The chemical problem on this target, a plasmid stabilization system protein from the Terrabacteria group, is a surface where exposed aromatic and aliphatic side chains lie among acids and amides. A binder has to cover the greasy parts of its helices and neighboring strand without leaving buried polar groups short of partners. The structures here, and whether each swap helps or hurts binding, come from computation and have not been checked by measurement.

Target sequence: MNKPKYNLSFLPIFQEDLYEVTYYITNALKNPGAAHRLLDDIEFAISKRLEMPLSFPKYQSSKLRKQVYYRINVRNFSIFYVVIGNTMEVRRLLYAKKNIDELLK

The starting design, a helical minibinder of 68 residues: MSIEEIAEELARLIAEDDPANAEEILRLYLELIRRMAESGGENPDLHRQVEPILEELPAYARRQRRRR

Backbone model:
Amino acid sequence: MNKPKYNLSFLPIFQEDLYEVTYYITNALKNPGAAHRLLDDIEFAISKRLEMPLSFPKYQSSKLRKQVYYRINVRNFSIFYVVIGNTMEVRRLLYAKKNIDELLK
Amino acid sequence: MSIEEIAEELARLIAEDDPANAEEILRLYLELIRRMAESGGENPDLHRQVEPILEELPAYARRQRRRR
Repeated sequence: MNKPKYNLSFLPIFQEDLYEVTYYITNALKNPGAAHRLLDDIEFAISKRLEMPLSFPKYQSSKLRKQVYYRINVRNFSIFYVVIGNTMEVRRLLYAKKNIDELLK
Repeated sequence: MSIEEIAEELARLIAEDDPANAEEILRLYLELIRRMAESGGENPDLHRQVEPILEELPAYARRQRRRR
């Protein structure tokens, strides 16, 4: 049975997260190749998750939240998203060892 | 494509509101980020200069649908 595909949305704060990480690797670390490869890995990871975004374990938060979060691990980073209706809404890109529950809303 | 051309194409695809466009939206979005980061190395304020455009992409798409 063919399932409808999900729409994809990005929060402004995710745009800022992604730009800051990419800019840092490119310009502070002088490693545009690594930045490009990270973006390729992120693209692949999001594209695969978009096929079935609800089919993965829910992120277990220590805080009560209005939305159920899901996590995608990419290298040393975690991408957090929620599903609202038929839209996969990507919310944050965080370094995996940070205080994630404090930074998520 | 230029940063502006990528942003315009993103706005167009978003305005179509079609899940079939999701992968192309993803691709262009990440290309936009890459371009901004690489260009911003020569002008570190570049993100601040284009941030209003990035934040307005959904609104820009709505305005294009209403103009005739």

Each step is built on the current lead and compared with it. Swaps always refer to the binder.

## Step 1: P19R

Binder P19, at the start of helix 2, rests against target K5, Y6 and N7. With arginine there, predicted binding is far weaker. The variant has no reliable pose, so its contacts are unknown. Losing the rigid ring, or bringing a positive charge near target K5, could be responsible.

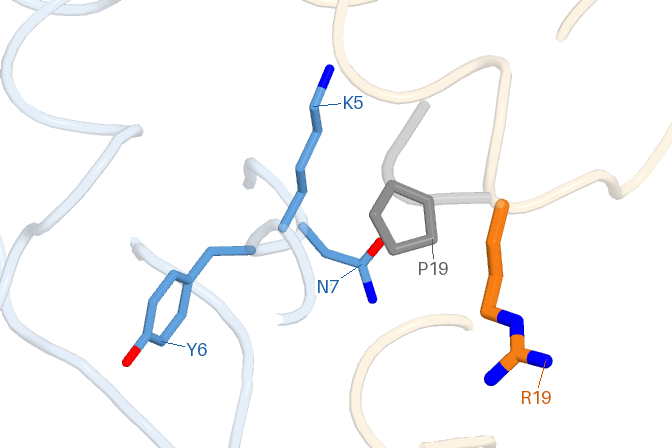
P19R overlaid on the earlier pose near target K5, Y6 and N7, with the old side chain gray, the new one orange and target residues blue. The close-ups each come from a single predicted structure, whose polar contacts are dashed; the discussion ignores those that don't recur across predictions.

## Step 2: P19Y/M36F/H47L

The same proline changes along with binder M36 and H47, which both lie against target Y19. Computed binding drops sharply, and again the complex cannot be placed with confidence. Two failures now involve the proline, hinting that its shape matters, but either of the other swaps could also contribute.

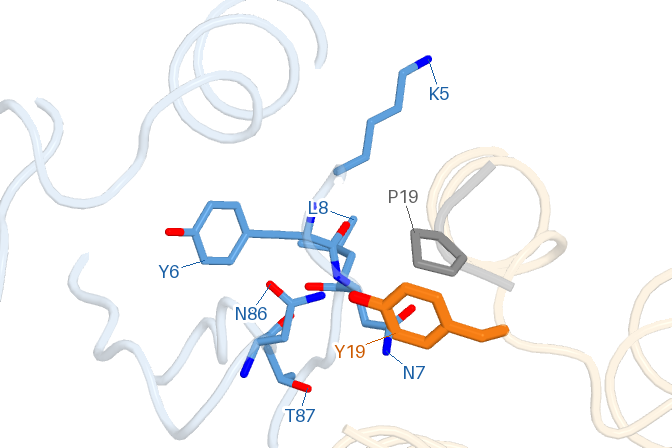
P19Y overlaid on the earlier pose beside target K5, Y6, N7 and L8.

## Step 3: L26F/G41H

Binder L26 sits among target L8, F10, E43, I46 and S47, while G41, in a loop, only grazes target Y23 and N27. The predicted effect is strongly negative, with no dependable pose. Phenylalanine may crowd the leucine's niche, or the loop may need glycine's flexibility.

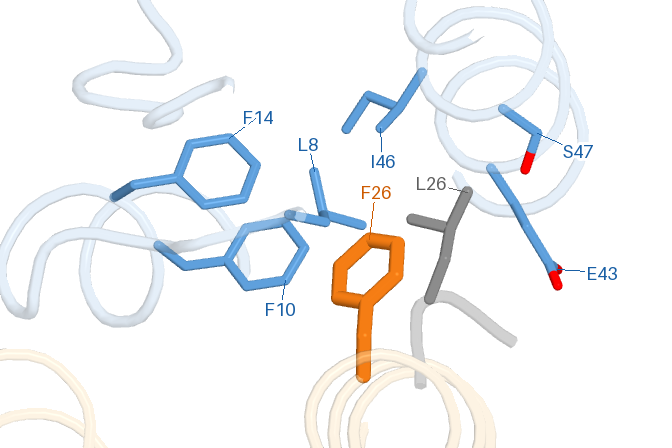
L26F with target L8, F10, F14, E43, I46 and S47.

## Step 4: H47N

This swap replaces only the helix 3 histidine that leans on target Y19. Predicted binding is much weaker, and no convincing arrangement emerges. Asparagine can still hydrogen bond but is shorter and has no ring, so the imidazole's reach or flat face may be what counts.

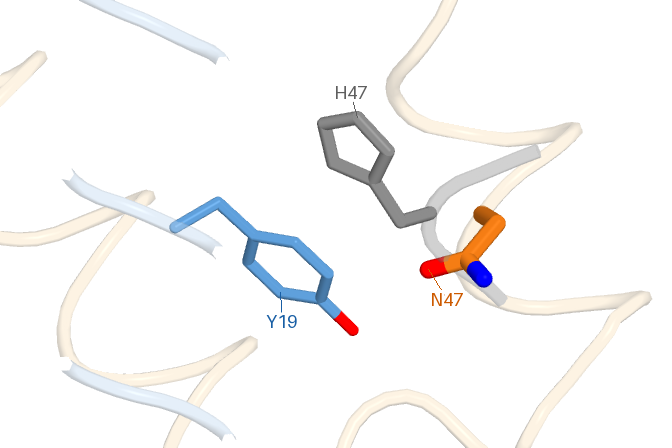
H47N overlaid on the earlier pose next to target Y19.

## Step 5: A22M/G41V

Binder A22 makes glancing contact with target Y6, L8 and L50, as G41 does with target Y23 and N27. Computed binding goes down a long way, leaving the pose uncertain. Methionine may not fit the gap, and branched valine may strain the loop. This pair cannot separate the two.

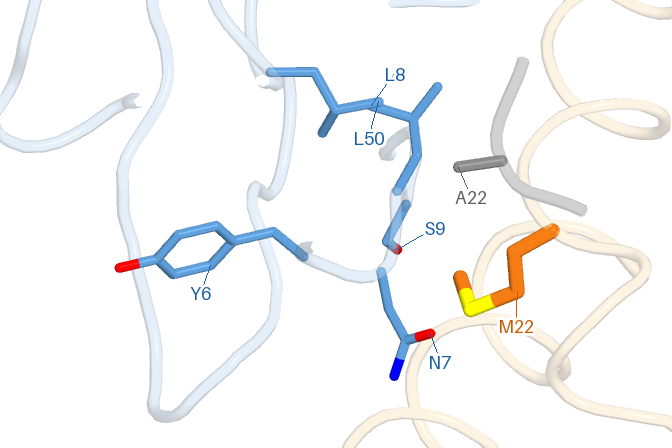
A22M overlaid on the earlier pose near target Y6, L8 and L50.

## Step 6: L26K

Here only binder L26 changes, in its niche beside target L8, F10, E43, I46 and S47. The predicted effect is large and negative, and there is no trustworthy pose to inspect. Although target E43 is nearby, lysine would probably pay heavily for putting its charge among hydrocarbon side chains.

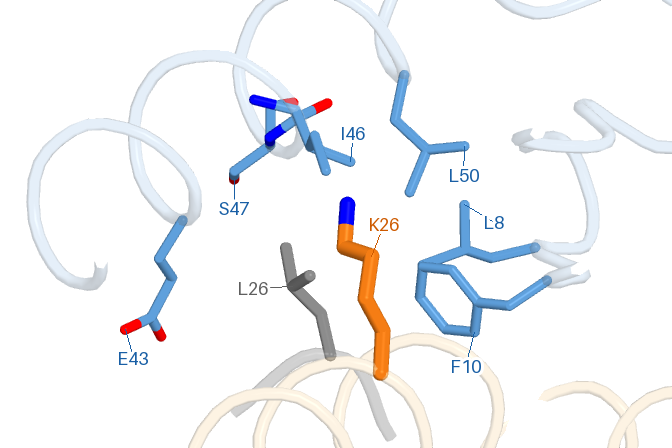
L26K overlaid on the earlier pose among target L8, F10, E43 and I46.

## Step 7: I33L

Binder I33, midway along helix 2, contacts target L18, Y19 and T22. Its isomer leucine makes predicted binding far stronger, and this becomes the current lead.

L33 keeps target L18 and Y19 but trades T22 for L39, and the whole pose shifts. Binder Y29 gains hydrogen bonds to the side chain and backbone of target Q15, and binder E23 meets target L8. Binder P19 leaves target N7, and binder L26 leaves target E43 and S47. Moving the branch one carbon outward probably fits the hydrophobic patch better and lets the helix reseat.

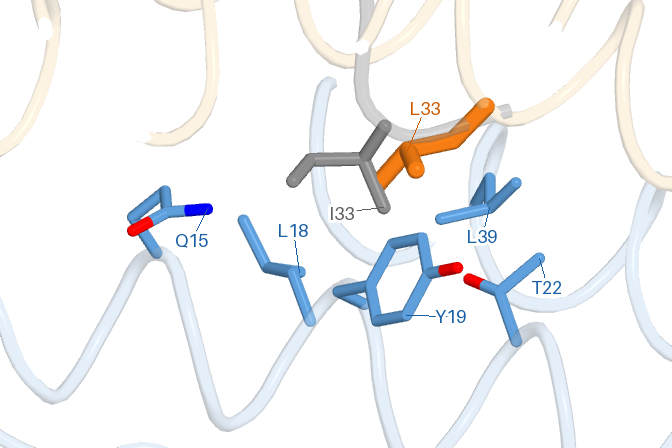
I33L with target Q15, L18, Y19, T22 and L39.

## Step 8: E23A/A37V/R62E

Binder E23 lies against target L8 and L50, A37 now only brushes target T22, T26, P32 and A35, and R62 contacts target P12. Computed binding goes up, and all three swaps carry forward.

A23 keeps target L8, V37 settles onto target P32 and A35, and E62 hardly reaches P12. Binder L26 moves from target I46 to F10 and F14. Binder R65 loses a salt bridge to target E89 but also escapes the like charge of target R91. Removing an acid from a greasy patch and filling a gap both make sense, though no swap is isolated.

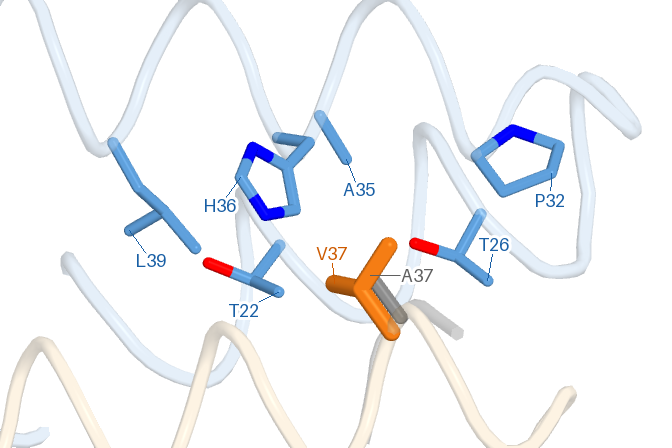
A37V near target T22, T26, P32 and A35.

## Step 9: R65E

Binder R65, late in helix 3, rests on target L11. Reversing its charge leaves predicted binding about the same, so arginine stays. E65 still touches L11 and adds a salt bridge to target K105. Exposed ion pairs compete with water, which may explain why this one brings no clear gain.

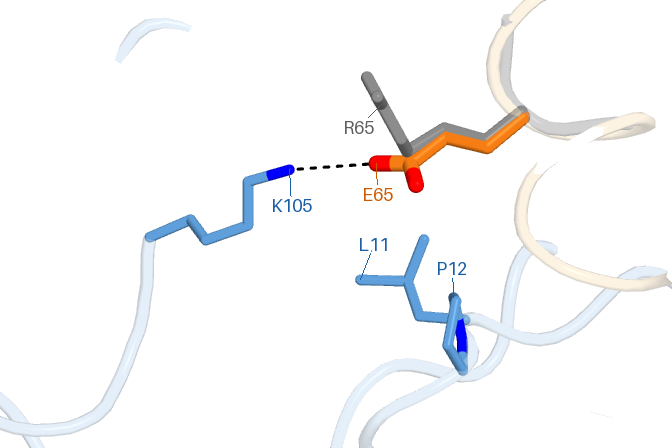
R65E with target L11, P12 and K105.

## Step 10: Y29F/G41P

Binder Y29 lies on target Q15 and L18 and hydrogen bonds to Q15, while G41 has no lasting target contact. The predicted effect is negative, and the current lead stands. F29 keeps the packing but loses both hydrogen bonds, and P41 just skims target N27. The missing hydroxyl is a plausible cause, but so is a stiffened loop.

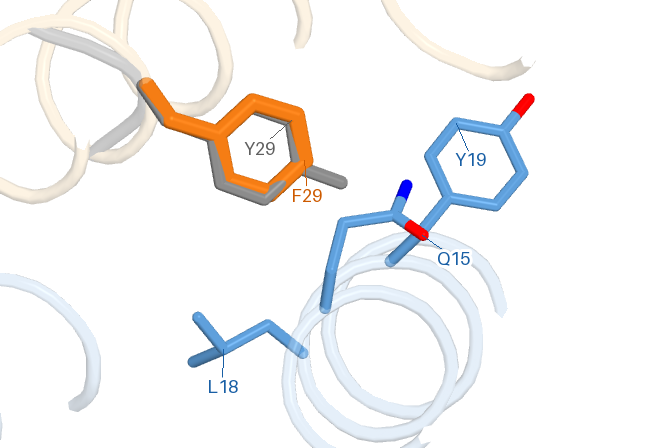
Y29F beside target Q15, L18 and Y19.

## Step 11: L57I/P58Q

In helix 3, binder L57 contacts target F10 and Q15, and P58 contacts target P12 and Q15. Predicted binding is stronger, making this the current lead.

I57 keeps the same partners. Q58 lies against target P12 and E16, with hydrogen bonds to E16 and, through backbone, to Q15. Binder L54 also gains a backbone hydrogen bond to target Q15, while binder Y29 keeps only its bond to that residue's backbone. Binder H47 now packs and hydrogen bonds with target Y19. Replacing proline frees a backbone NH and may relax the helix, although the gain belongs to the pair.

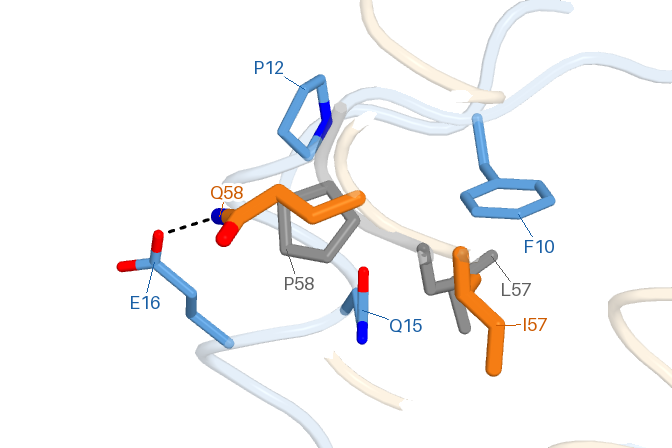
L57I/P58Q with target F10, P12, Q15 and E16.

## Step 12: M36I/E42G/I57L

Binder M36 touches target Y19, and I57 touches target F10 and Q15. Binder E42 contacts target N27, makes a backbone hydrogen bond to it, and forms a salt bridge with target K30. Computed binding is essentially unchanged, and the swaps are dropped.

I36 loses steady contact, G42 keeps only the backbone bond, and L57 has the same partners as isoleucine. Binder L26 picks up target L8 and I46, and binder Q58 packs against target Q15, perhaps offsetting the losses. Position 57 seems to accept either isomer, pointing tentatively to P58Q as the source of the previous gain.

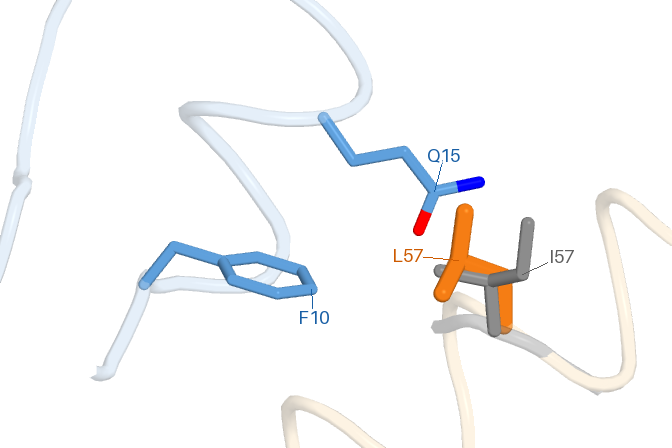
I57L against target F10 and Q15.

## Step 13: R27V

Binder R27, on helix 2, is only marginally in touch with target E43. The predicted effect of valine is neutral, and arginine is retained. V27 is just as peripheral, suggesting that the nearby opposite charge was contributing little.

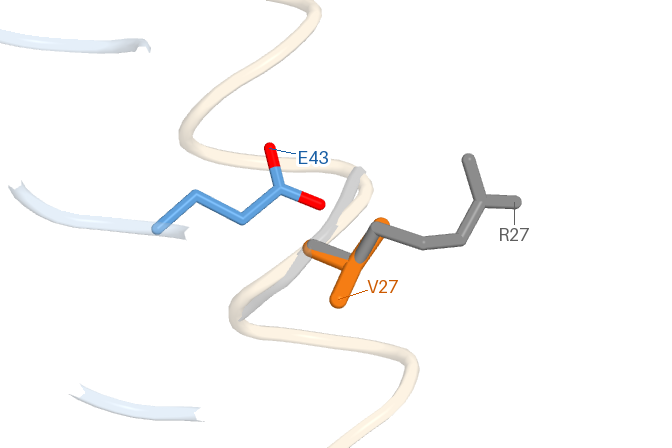
R27V near target E43.

## Step 14: M36I/Q58K

Binder M36 rests on target Y19, while Q58 contacts target P12 and hydrogen bonds with Q15 and E16. Predicted binding holds level, so the current lead remains. I36 again loses its contact. K58 keeps target P12 and the backbone bond to Q15, and meets E16 with a salt bridge instead. Either polar partner apparently suits that acid.

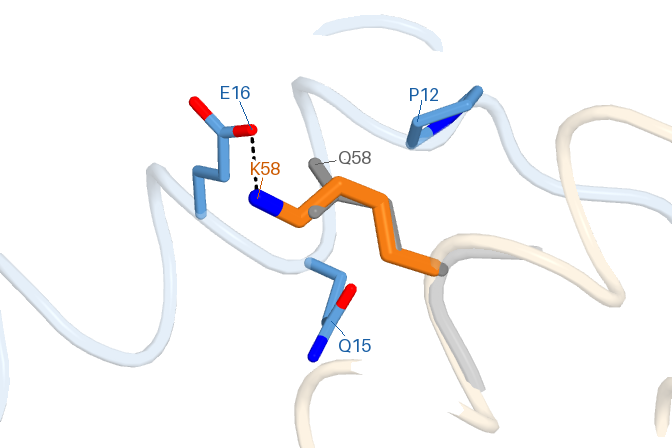
Q58K with target P12, Q15 and E16.

## Step 15: V37A/E38S

Binder V37 sits on target P32 and A35, and E38 packs and hydrogen bonds with target H36. Computed binding hardly moves, and neither swap is kept. Both smaller residues make only faint contact, and binder H47 loses its packing on target Y19. The contacts do not explain this tolerance, but it weakens the case for crediting valine in step 8.

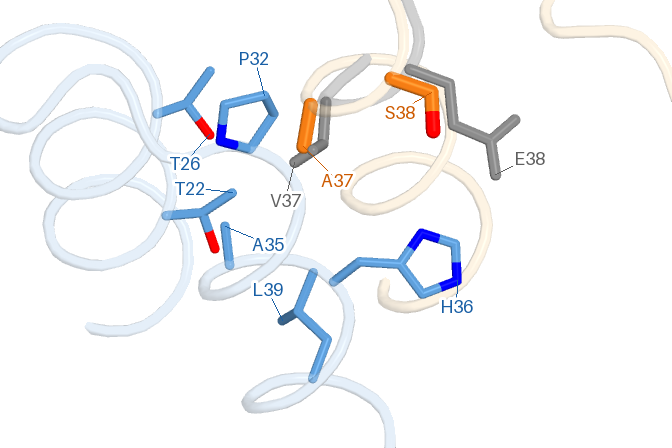
V37A/E38S near target P32, A35 and H36.

## Step 16: R68K

The binder's terminal R68 hydrogen bonds to target S9 and forms a salt bridge with target E89. With lysine the predicted effect is negligible, and the swap is not adopted. K68 holds no persistent contact, so the arginine's bonds probably add little at this exposed chain end.

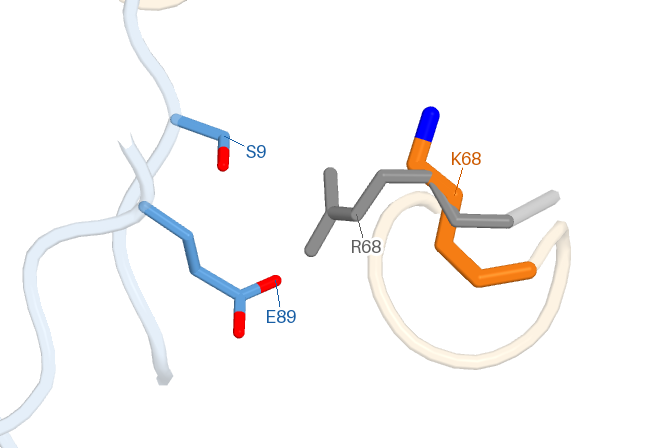
R68K near target S9 and E89.

## The resulting design

The best design is the step 11 lead, carrying E23A/I33L/A37V/L57I/P58Q/R62E. Its predicted binding is far stronger than the start's, and its interface is modelled with confidence.

Final sequence: MSIEEIAEELARLIAEDDPANAAEILRLYLELLRRMVESGGENPDLHRQVEPILEEIQAYAERQRRRR

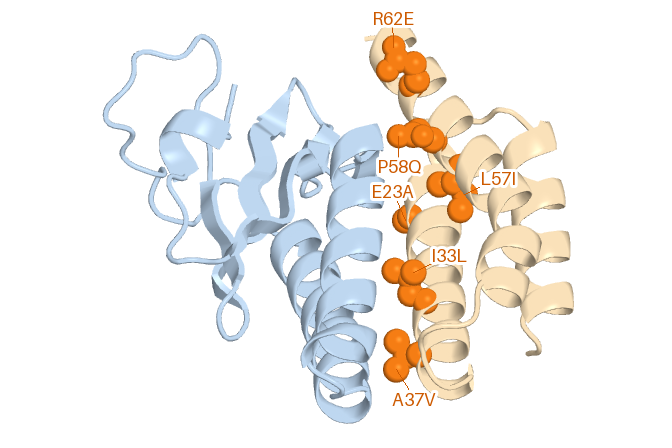
The whole final complex, with the target pale blue, the binder pale orange and side chains that differ from the start as orange spheres.

## What this target wants

The predictions favor a well-fitted hydrophobic stripe along binder helix 2. The clearest preference is leucine over isoleucine at 33, facing target L18, Y19 and L39. Leucine at 26 covers target F10 and F14, and Y29 combines packing on target L18 with a hydrogen bond to Q15. On helix 3, the models favor histidine at 47 against target Y19, leucine or isoleucine at 57 against target F10, and glutamine or lysine at 58 toward target E16.

Avoid lysine at 26, asparagine at 47 and arginine at 19, each predicted to weaken binding greatly on its own, though tested only before the pose shifted. Be wary of replacing binder G41 too: every variant that did so fared worse, always alongside another swap. Charges at binder 27, 42, 65 and 68 appear to matter little, so the predictions put the shape of the central contacts ahead of extra salt bridges at the rim.